# Redesigning a helical minibinder against bacterial archease

Target, the bacterial protein archease (possibly a single domain of it): MKKYELIDHTADIGIKVRGKSVGELFENAAYAMFDLIADLNRVKKREVLGVEIEGEGMDELLADWLRELLYKFNGERHLLKDFKIEEIDQKSLKARVRGEKLDLSRHSLKMEIKAVTYYGLEIKRTSEGWQAQVIFDV

Starting minibinder, 67 residues: DEIVKTYYRRLYLLYKDPHRALRRLDRAAEENGSEGAEETRRRIVADFKRQLRALDEAYEAALRAAQ

Predicted complex (target, then binder):
Amino acid sequence: MKKYELIDHTADIGIKVRGKSVGELFENAAYAMFDLIADLNRVKKREVLGVEIEGEGMDELLADWLRELLYKFNGERHLLKDFKIEEIDQKSLKARVRGEKLDLSRHSLKMEIKAVTYYGLEIKRTSEGWQAQVIFDV
Amino acid sequence: DEIVKTYYRRLYLLYKDPHRALRRLDRAAEENGSEGAEETRRRIVADFKRQLRALDEAYEAALRAAQ
């Protein structure tokens, strides 16, 4: 008879984010994700990238918003610090994001985020605006 | 590097697909009853986990082959 068993548990990091509007919520979620990745005080706004996403509801849009931005960093080395939602509704968003290419001589990385998960993803309206929970695979 | 870009693009899609499928399954269960929904959920999650392991193994193999 075993005295205990280990639980299979993935190391994950979660954020809880708020915004007065859904656009601000998305902007704050993106900022939080990149603030986990790097010291954003050392990142300059040298380039602007456009982002357009279509989806099936706010929760999918939020996840895909963060996934697209994460891919821009992990796959294309864009280290982003400024996020502006220009248009957003239940079906789509348009945004502009600003930052620069990763430069290890100037930038200080804090942690690696592998993916934005579907686990525990939640977005809801509150009396003071909007709230969301996102869990990352690290 | 093209190996790294390919990996993260596939990883992005791998997480997106089951999310949409699970959301649609939950909506159908609420509207039409939950019979069979738990079995379908387990199958979706199991397929995802299998694909994630395969993707990670292929990535590690590709990195080794490129050395």

The site on the target combined a helical face, including Asp59, Glu60, Asp64, Arg67 and Tyr71, with strand residues Lys114 to Thr117 and Asp137. Loops added Glu56, Glu112 and Tyr118. The binder met this largely acidic surface with its first helix, while Asp56 in its second helix formed a salt bridge with target Lys114.

All structures and effects on binding described here were computed by a structure prediction model, and none was measured in a laboratory. Each trial made substitutions in the incumbent, the best binder design up to that point, and was judged against it.

## Trial 1: Tyr15→Lys

Binder Tyr15, in the first helix, rested against target Ala115 and Thr117 and hydrogen-bonded to Asp137. With lysine in its place, predicted affinity fell steeply, and the starting design remained the incumbent. The variant had no reliable placement on the target. Although lysine could in principle pair with aspartate, it probably could not replace a ring that both covered the strand and positioned a hydroxyl.

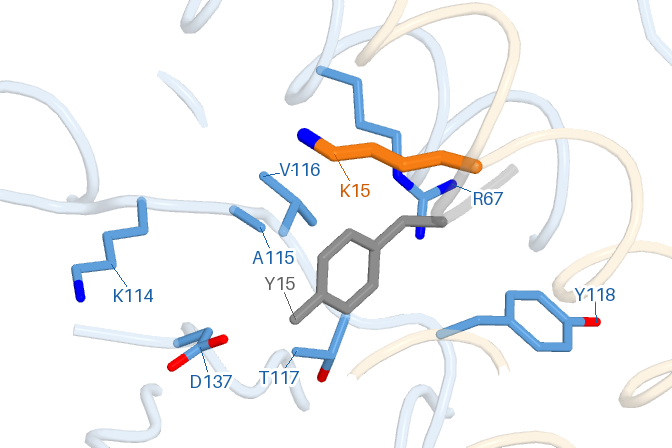
Tyr15→Lys, with the old side chain in gray, the new one in orange, and target residues including Ala115, Thr117 and Asp137 in blue. Dashes in these pictures mark polar contacts in a single prediction; a bond that most other predictions lack is treated as absent in the text.

## Trial 2: Glu31→Arg

Glu31 lay farther along the binder's first helix and made no lasting contact with the target. The charge reversal was predicted to be harmless, but offered no advantage and was not kept. Arg31 also stayed off the interface. Binder Arg23 gained a salt bridge to target Glu60 while binder Arg20 lost its hold on target Glu56, shifts that may have cancelled out.

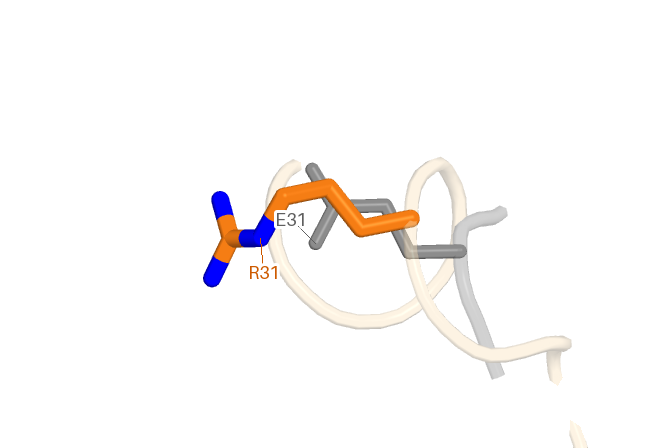
Glu31→Arg, with no target residue near enough to be drawn.

## Trial 3: Tyr7→Gln

Binder Tyr7, early in the first helix, only grazed target Lys114. The modelled interaction became far weaker with glutamine, and the binding geometry was left uncertain. So slight a contact did not explain the loss, though the ring may have supported the binder's fold or neighboring side chains.

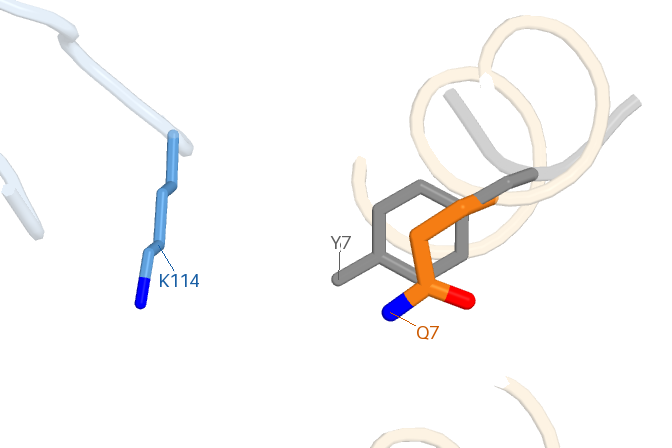
Tyr7→Gln beside target Lys114.

## Trial 4: Tyr7→Gln/Leu52→Trp

Binder Tyr7 and Leu52, the latter in the second helix, each brushed target Lys114. The pair of substitutions was predicted to be very harmful, and no dependable complex emerged. Since Tyr7→Gln had done the same alone, tryptophan evidently failed to rescue it, but its own effect remained unknown.

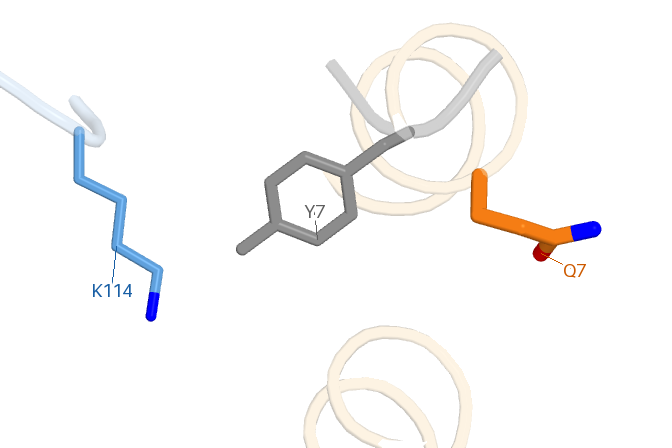
Tyr7→Gln near target Lys114, with the variant superimposed on the incumbent's pose.

## Trial 5: Leu11→Phe/His19→Tyr/Arg20→Gln

In the binder's first helix, Leu11 lay against target Lys114 and Ala115, His19 against target Glu60 and Tyr118, and Arg20 formed salt bridges with target Glu56 and Glu60. The modelled interface deteriorated severely, leaving the binder's position unresolved. Larger rings may have crowded the surface, and glutamine removed a charge that suited the acidic patch, but these effects could not be separated.

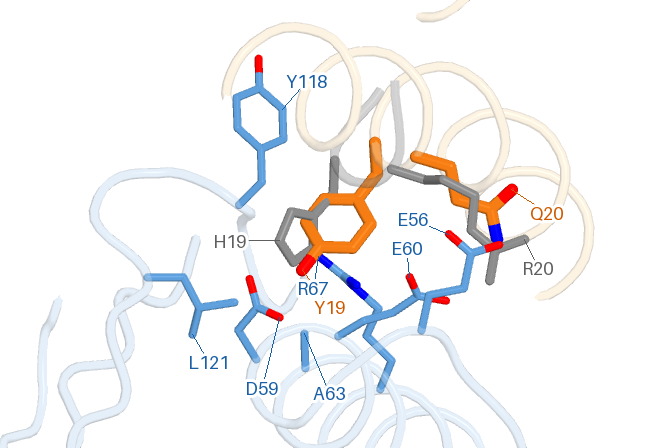
His19→Tyr/Arg20→Gln overlaid on the incumbent's pose, near target Glu56, Glu60 and Tyr118.

## Trial 6: Lys5→Leu/Tyr7→Asn/Leu11→Val

Binder Lys5 touched target Gly75, while binder Tyr7 skimmed target Lys114 and binder Leu11 covered target Lys114 and Ala115. Together the substitutions were predicted to impair binding greatly. No credible arrangement of the two chains was found. Losing the ring at position 7 might have sufficed, and asparagine and valine are also relatively poor helix formers.

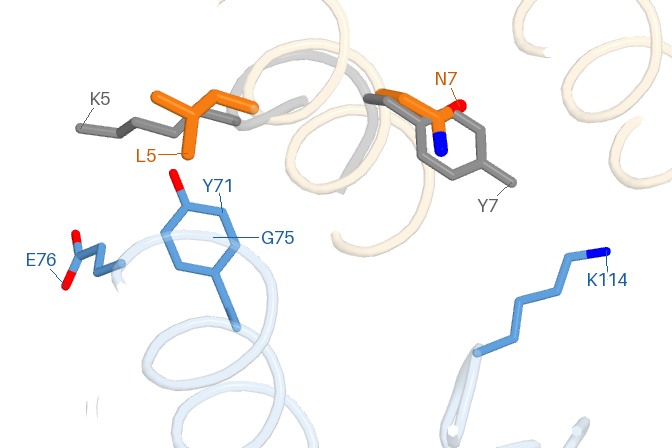
Lys5→Leu/Tyr7→Asn with target Tyr71, Gly75, Glu76 and Lys114.

## Trial 7: Lys16→Arg

Binder Lys16, midway along the first helix, lay against target Asp64 and formed a salt bridge with it. Predicted affinity was essentially unchanged, so the incumbent stayed. Arg16 still touched that aspartate, without the bridge. Binder Lys5 gained a salt bridge to target Glu76 and binder His19 a hydrogen bond to target Arg67, but lost packing at binder Leu11, Pro18 and Arg20 apparently offset these gains.

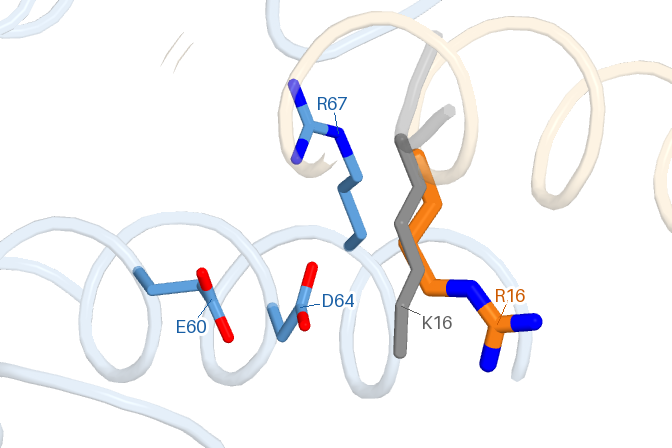
Lys16→Arg among target Glu60, Asp64 and Arg67.

## Trial 8: Glu2→Leu/Lys16→Arg/Lys49→His

Binder Lys16 paired with target Asp64, whereas Glu2 and Lys49, in the binder's first and second helices, had no consistent partner. The modelled interaction got stronger, and all three substitutions were carried forward.

Leu2 stayed clear of the target, Arg16 rested on target Asp64, and His49 made a new hydrogen bond to target Tyr119. Binder Lys5 shifted from target Gly75 to Tyr71 and Glu76. Because Lys16→Arg alone had been neutral, the histidine's bond was a plausible source of the gain, although no variant isolated it.

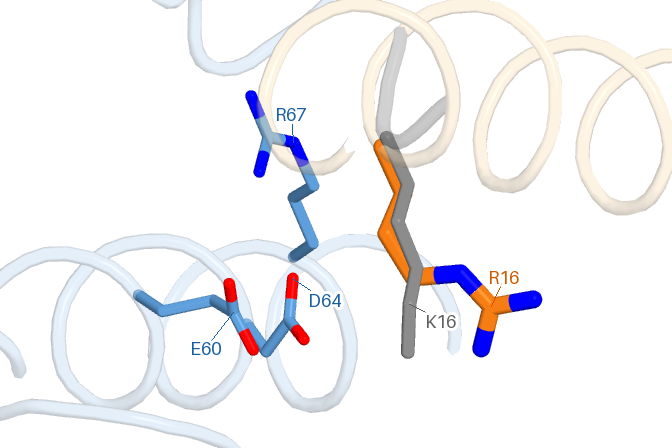
Lys16→Arg with target Glu60, Asp64 and Arg67.

## Trial 9: Val4→Gln/Tyr8→Leu/Leu52→Trp

Binder Tyr8, in the first helix, sat against target Tyr71 and Asn74 and hydrogen-bonded to Glu112. Binder Val4 and Leu52 made only glancing contact with target Asn74 and Lys114, respectively. Predicted affinity dropped sharply, and the binder could not be placed with confidence. Leucine lacked both the ring and the hydroxyl of Tyr8, a likely cause, though the other substitutions may have contributed.

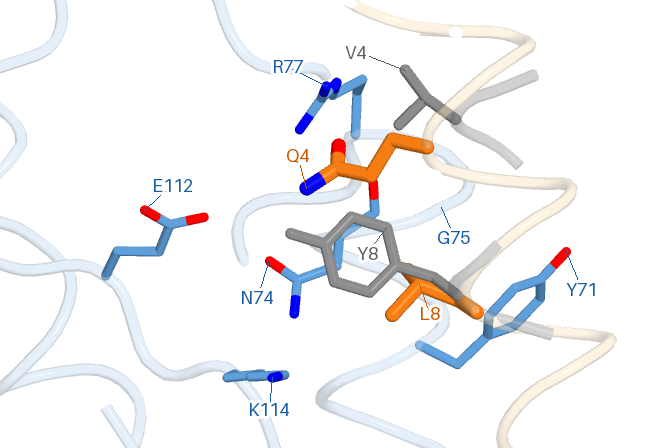
Val4→Gln/Tyr8→Leu superimposed on the incumbent's pose, near target Tyr71, Asn74 and Glu112.

## Trial 10: Pro18→Glu

Binder Pro18 sat within the first helix, against target Tyr118. The substitution was predicted to be helpful, and Glu18 joined the incumbent.

The glutamate itself scarcely reached target Tyr119, but other binder residues gained contacts: His19 with target Arg67, Leu22 with target Tyr119, and Asp26 through a hydrogen bond to target Tyr118. Binder Tyr15 lost contacts with target Arg67 and Thr117, and binder Arg27 its salt bridge to target Glu56. Proline cannot donate a backbone hydrogen bond, so its removal probably let the helix settle differently along the site.

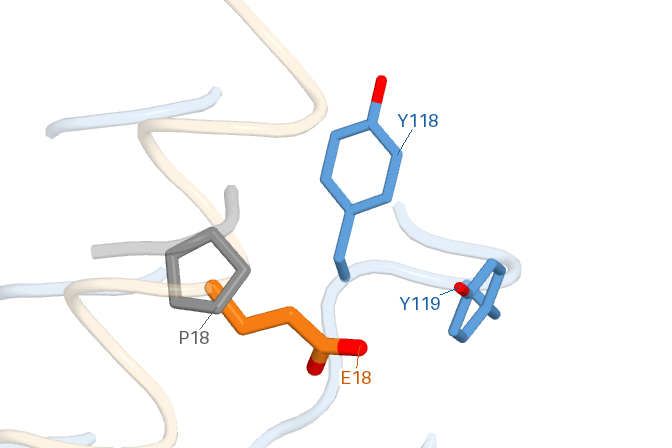
Pro18→Glu beside target Tyr118 and Tyr119.

## Trial 11: Arg9→Phe/Arg16→Phe

In the binder's first helix, Arg9 leaned on target Tyr71 and Arg16 on target Asp64. With two phenylalanines, the modelled interaction got much weaker. The rings kept the same partners, but binder Arg20 lost a salt bridge to target Asp64 and binder Leu22 parted from target Tyr119. Removing two positive charges probably suited the acidic surface poorly, even though packing persisted.

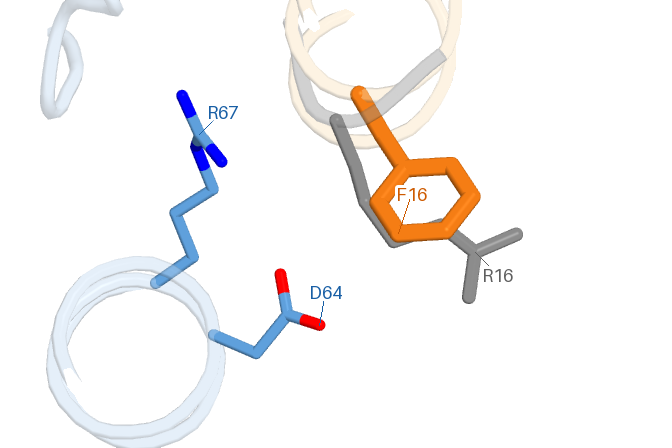
Arg16→Phe with target Asp64 and Arg67.

## Trial 12: Tyr7→Phe/Arg23→Glu

Binder Tyr7 lightly touched target Lys114. Binder Arg23, later in the same helix, formed salt bridges with target Asp59 and Glu60, hydrogen-bonded to the backbone of Glu56 and lay against Tyr118. The modelled interface deteriorated, and the pair was discarded. Phe7 kept the light contact, while Glu23 placed a negative charge beside target Asp59 and Glu60. Repulsion was the likelier explanation, though neither substitution was tried alone.

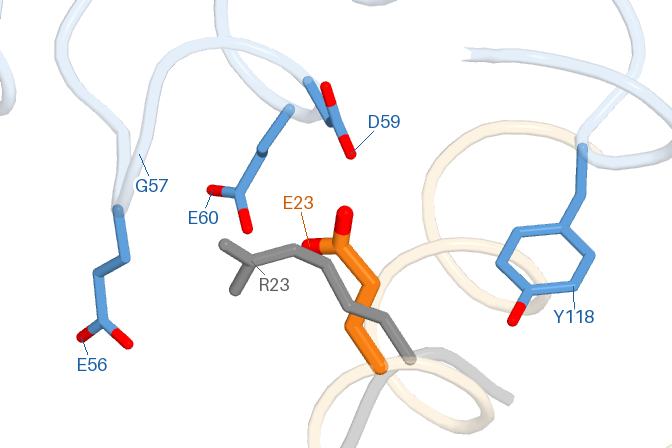
Arg23→Glu near target Glu56, Asp59, Glu60 and Tyr118.

## Trial 13: Tyr12→Val/His19→Met

Binder Tyr12 and His19, two turns apart in the first helix, both contacted target Arg67. The histidine also hydrogen-bonded to it and touched target Tyr118. Predicted affinity rose, and this variant became the incumbent.

Val12 retained the contact with target Arg67, while Met19 spread across target Glu60, Ala63, Arg67 and Tyr118. Binder Arg9 gained a salt bridge to target Glu68 and binder Tyr15 regained target Thr117, although binder Lys5 and Leu22 lost some packing. Flexible methionine may have fitted the nonpolar parts of this patch better, or the smaller valine may have made room for its neighbors.

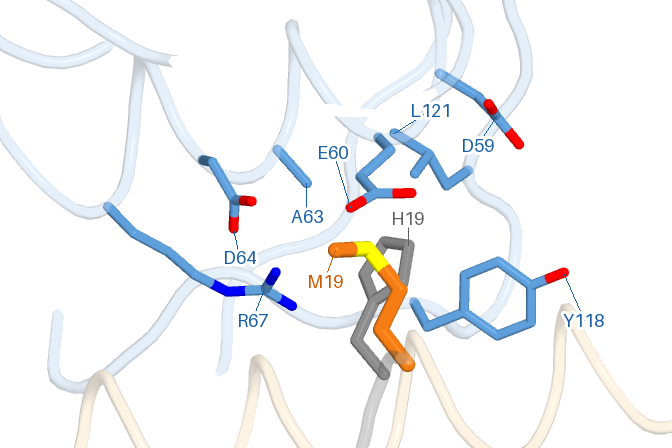
His19→Met among target Glu60, Ala63, Arg67 and Tyr118.

## Trial 14: Tyr7→Phe/Tyr8→Phe/Arg27→Glu

Binder Tyr8 lay across target Tyr71, Asn74 and Gly75 and hydrogen-bonded to Glu112. Binder Tyr7 and Arg27, in the same helix, had marginal contacts with target Lys114 and Glu56, respectively. The combination was predicted to be highly harmful and gave no trustworthy binding geometry. Phe7 had allowed a defined complex in trial 12, so suspicion fell on the missing hydroxyl at position 8 or the added negative charge near target Glu56.

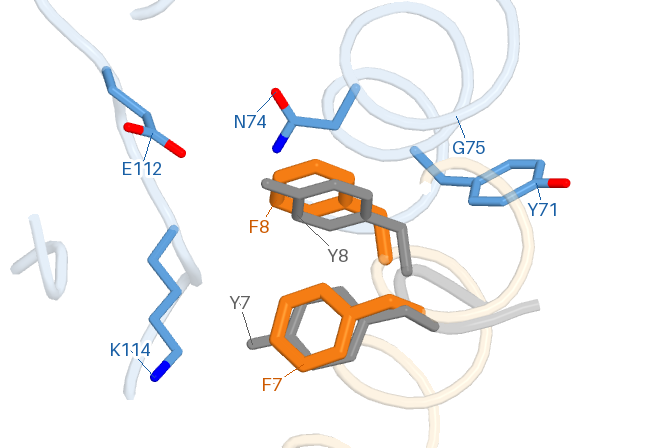
Tyr7→Phe/Tyr8→Phe overlaid on the incumbent's pose, with target Tyr71, Asn74, Glu112 and Lys114.

## Trial 15: Tyr7→Phe/Tyr8→Lys/Arg23→Lys

Binder Tyr7 bordered target Lys114, binder Tyr8 linked the target's Tyr71 region to Glu112, and binder Arg23 bridged target Asp59 and Glu60. A large fall in predicted affinity followed the substitutions, and the binder's placement became uncertain. Lysine removed the ring at position 8, and at position 23 it kept the charge but offered fewer hydrogen-bond donors. Either change could have mattered.

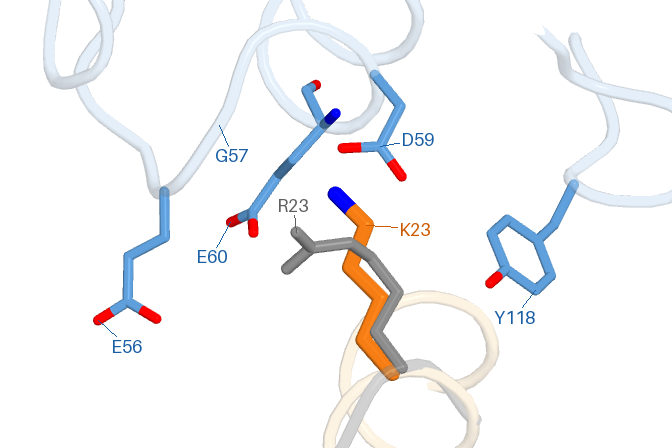
Arg23→Lys superimposed on the incumbent's pose, near target Glu56, Asp59 and Glu60.

## Trial 16: Tyr15→His/Arg20→Met

Binder Tyr15 covered target Ala115, Thr117 and Asp137, hydrogen-bonding to the last, and binder Arg20 formed salt bridges with target Glu60 and Asp64. The pair was predicted to impair binding and was not kept.

His15 reached only target Ala115, and Met20 touched target Glu60 with no charge to offer. Binder Arg16 gained a salt bridge to target Asp64, but binder Tyr8, Met19 and Asp26 all lost contacts. The shorter ring and the missing charge were both plausible causes.

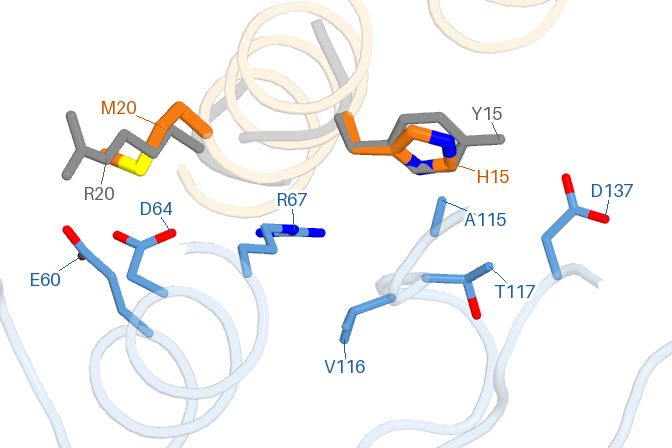
Tyr15→His/Arg20→Met with target Glu60, Asp64, Ala115, Thr117 and Asp137.

## Trial 17: Val4→Ser/Arg9→Tyr/Tyr15→Val

Binder Val4 just reached target Asn74, binder Arg9 engaged target Glu68 and Tyr71, and binder Tyr15 spanned target Ala115, Thr117 and Asp137. The modelled interface deteriorated drastically, leaving no well-defined complex. Valine could supply neither the reach nor the hydrogen bond of Tyr15, in keeping with earlier losses there, but removing the charge of Arg9 may also have counted.

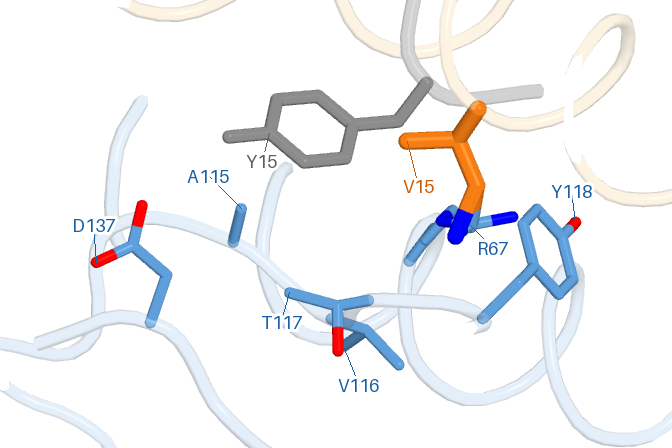
Tyr15→Val near target Ala115, Thr117 and Asp137.

## The final design and what the predictions favored

The best design overall came from trial 13 and carried Glu2→Leu/Tyr12→Val/Lys16→Arg/Pro18→Glu/His19→Met/Lys49→His. Its modelled interaction was far stronger than that of the starting design, and its interface was predicted with confidence.

Final sequence: DLIVKTYYRRLVLLYRDEMRALRRLDRAAEENGSEGAEETRRRIVADFHRQLRALDEAYEAALRAAQ

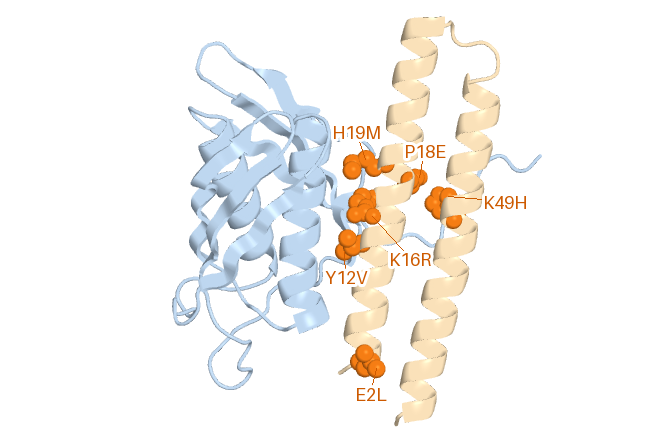
The whole final complex, with the target in pale blue, the binder in pale orange, and side chains that differ from the start as orange spheres.

The predictions favored a first helix carrying tyrosine at positions 8 and 15, where the side chains combined packing with hydrogen bonds to target Glu112 and Asp137, respectively. The evidence was firmer for Tyr15, which was replaced on its own. Binder position 7 also appeared to need an aromatic ring despite its slight contact.

Opposite the target's acidic helical face, the favored binder had arginines at positions 9, 16, 20 and 23. Among them lay nonpolar Leu11, Val12, Met19 and Leu22, with methionine spanning the patch around target Ala63. Binder Asp26 and Asp56 supplied polar links to target Tyr118 and Lys114.

The predictions argued against proline at binder position 18 and polar, nonaromatic residues at position 7. On the evidence of combined substitutions, they also discouraged trading interface arginines for uncharged residues or placing an acid opposite target Asp59 and Glu60. What the modelled target favored was a proline-free helix with anchoring tyrosines, flexible nonpolar packing and positive charge facing its carboxylates.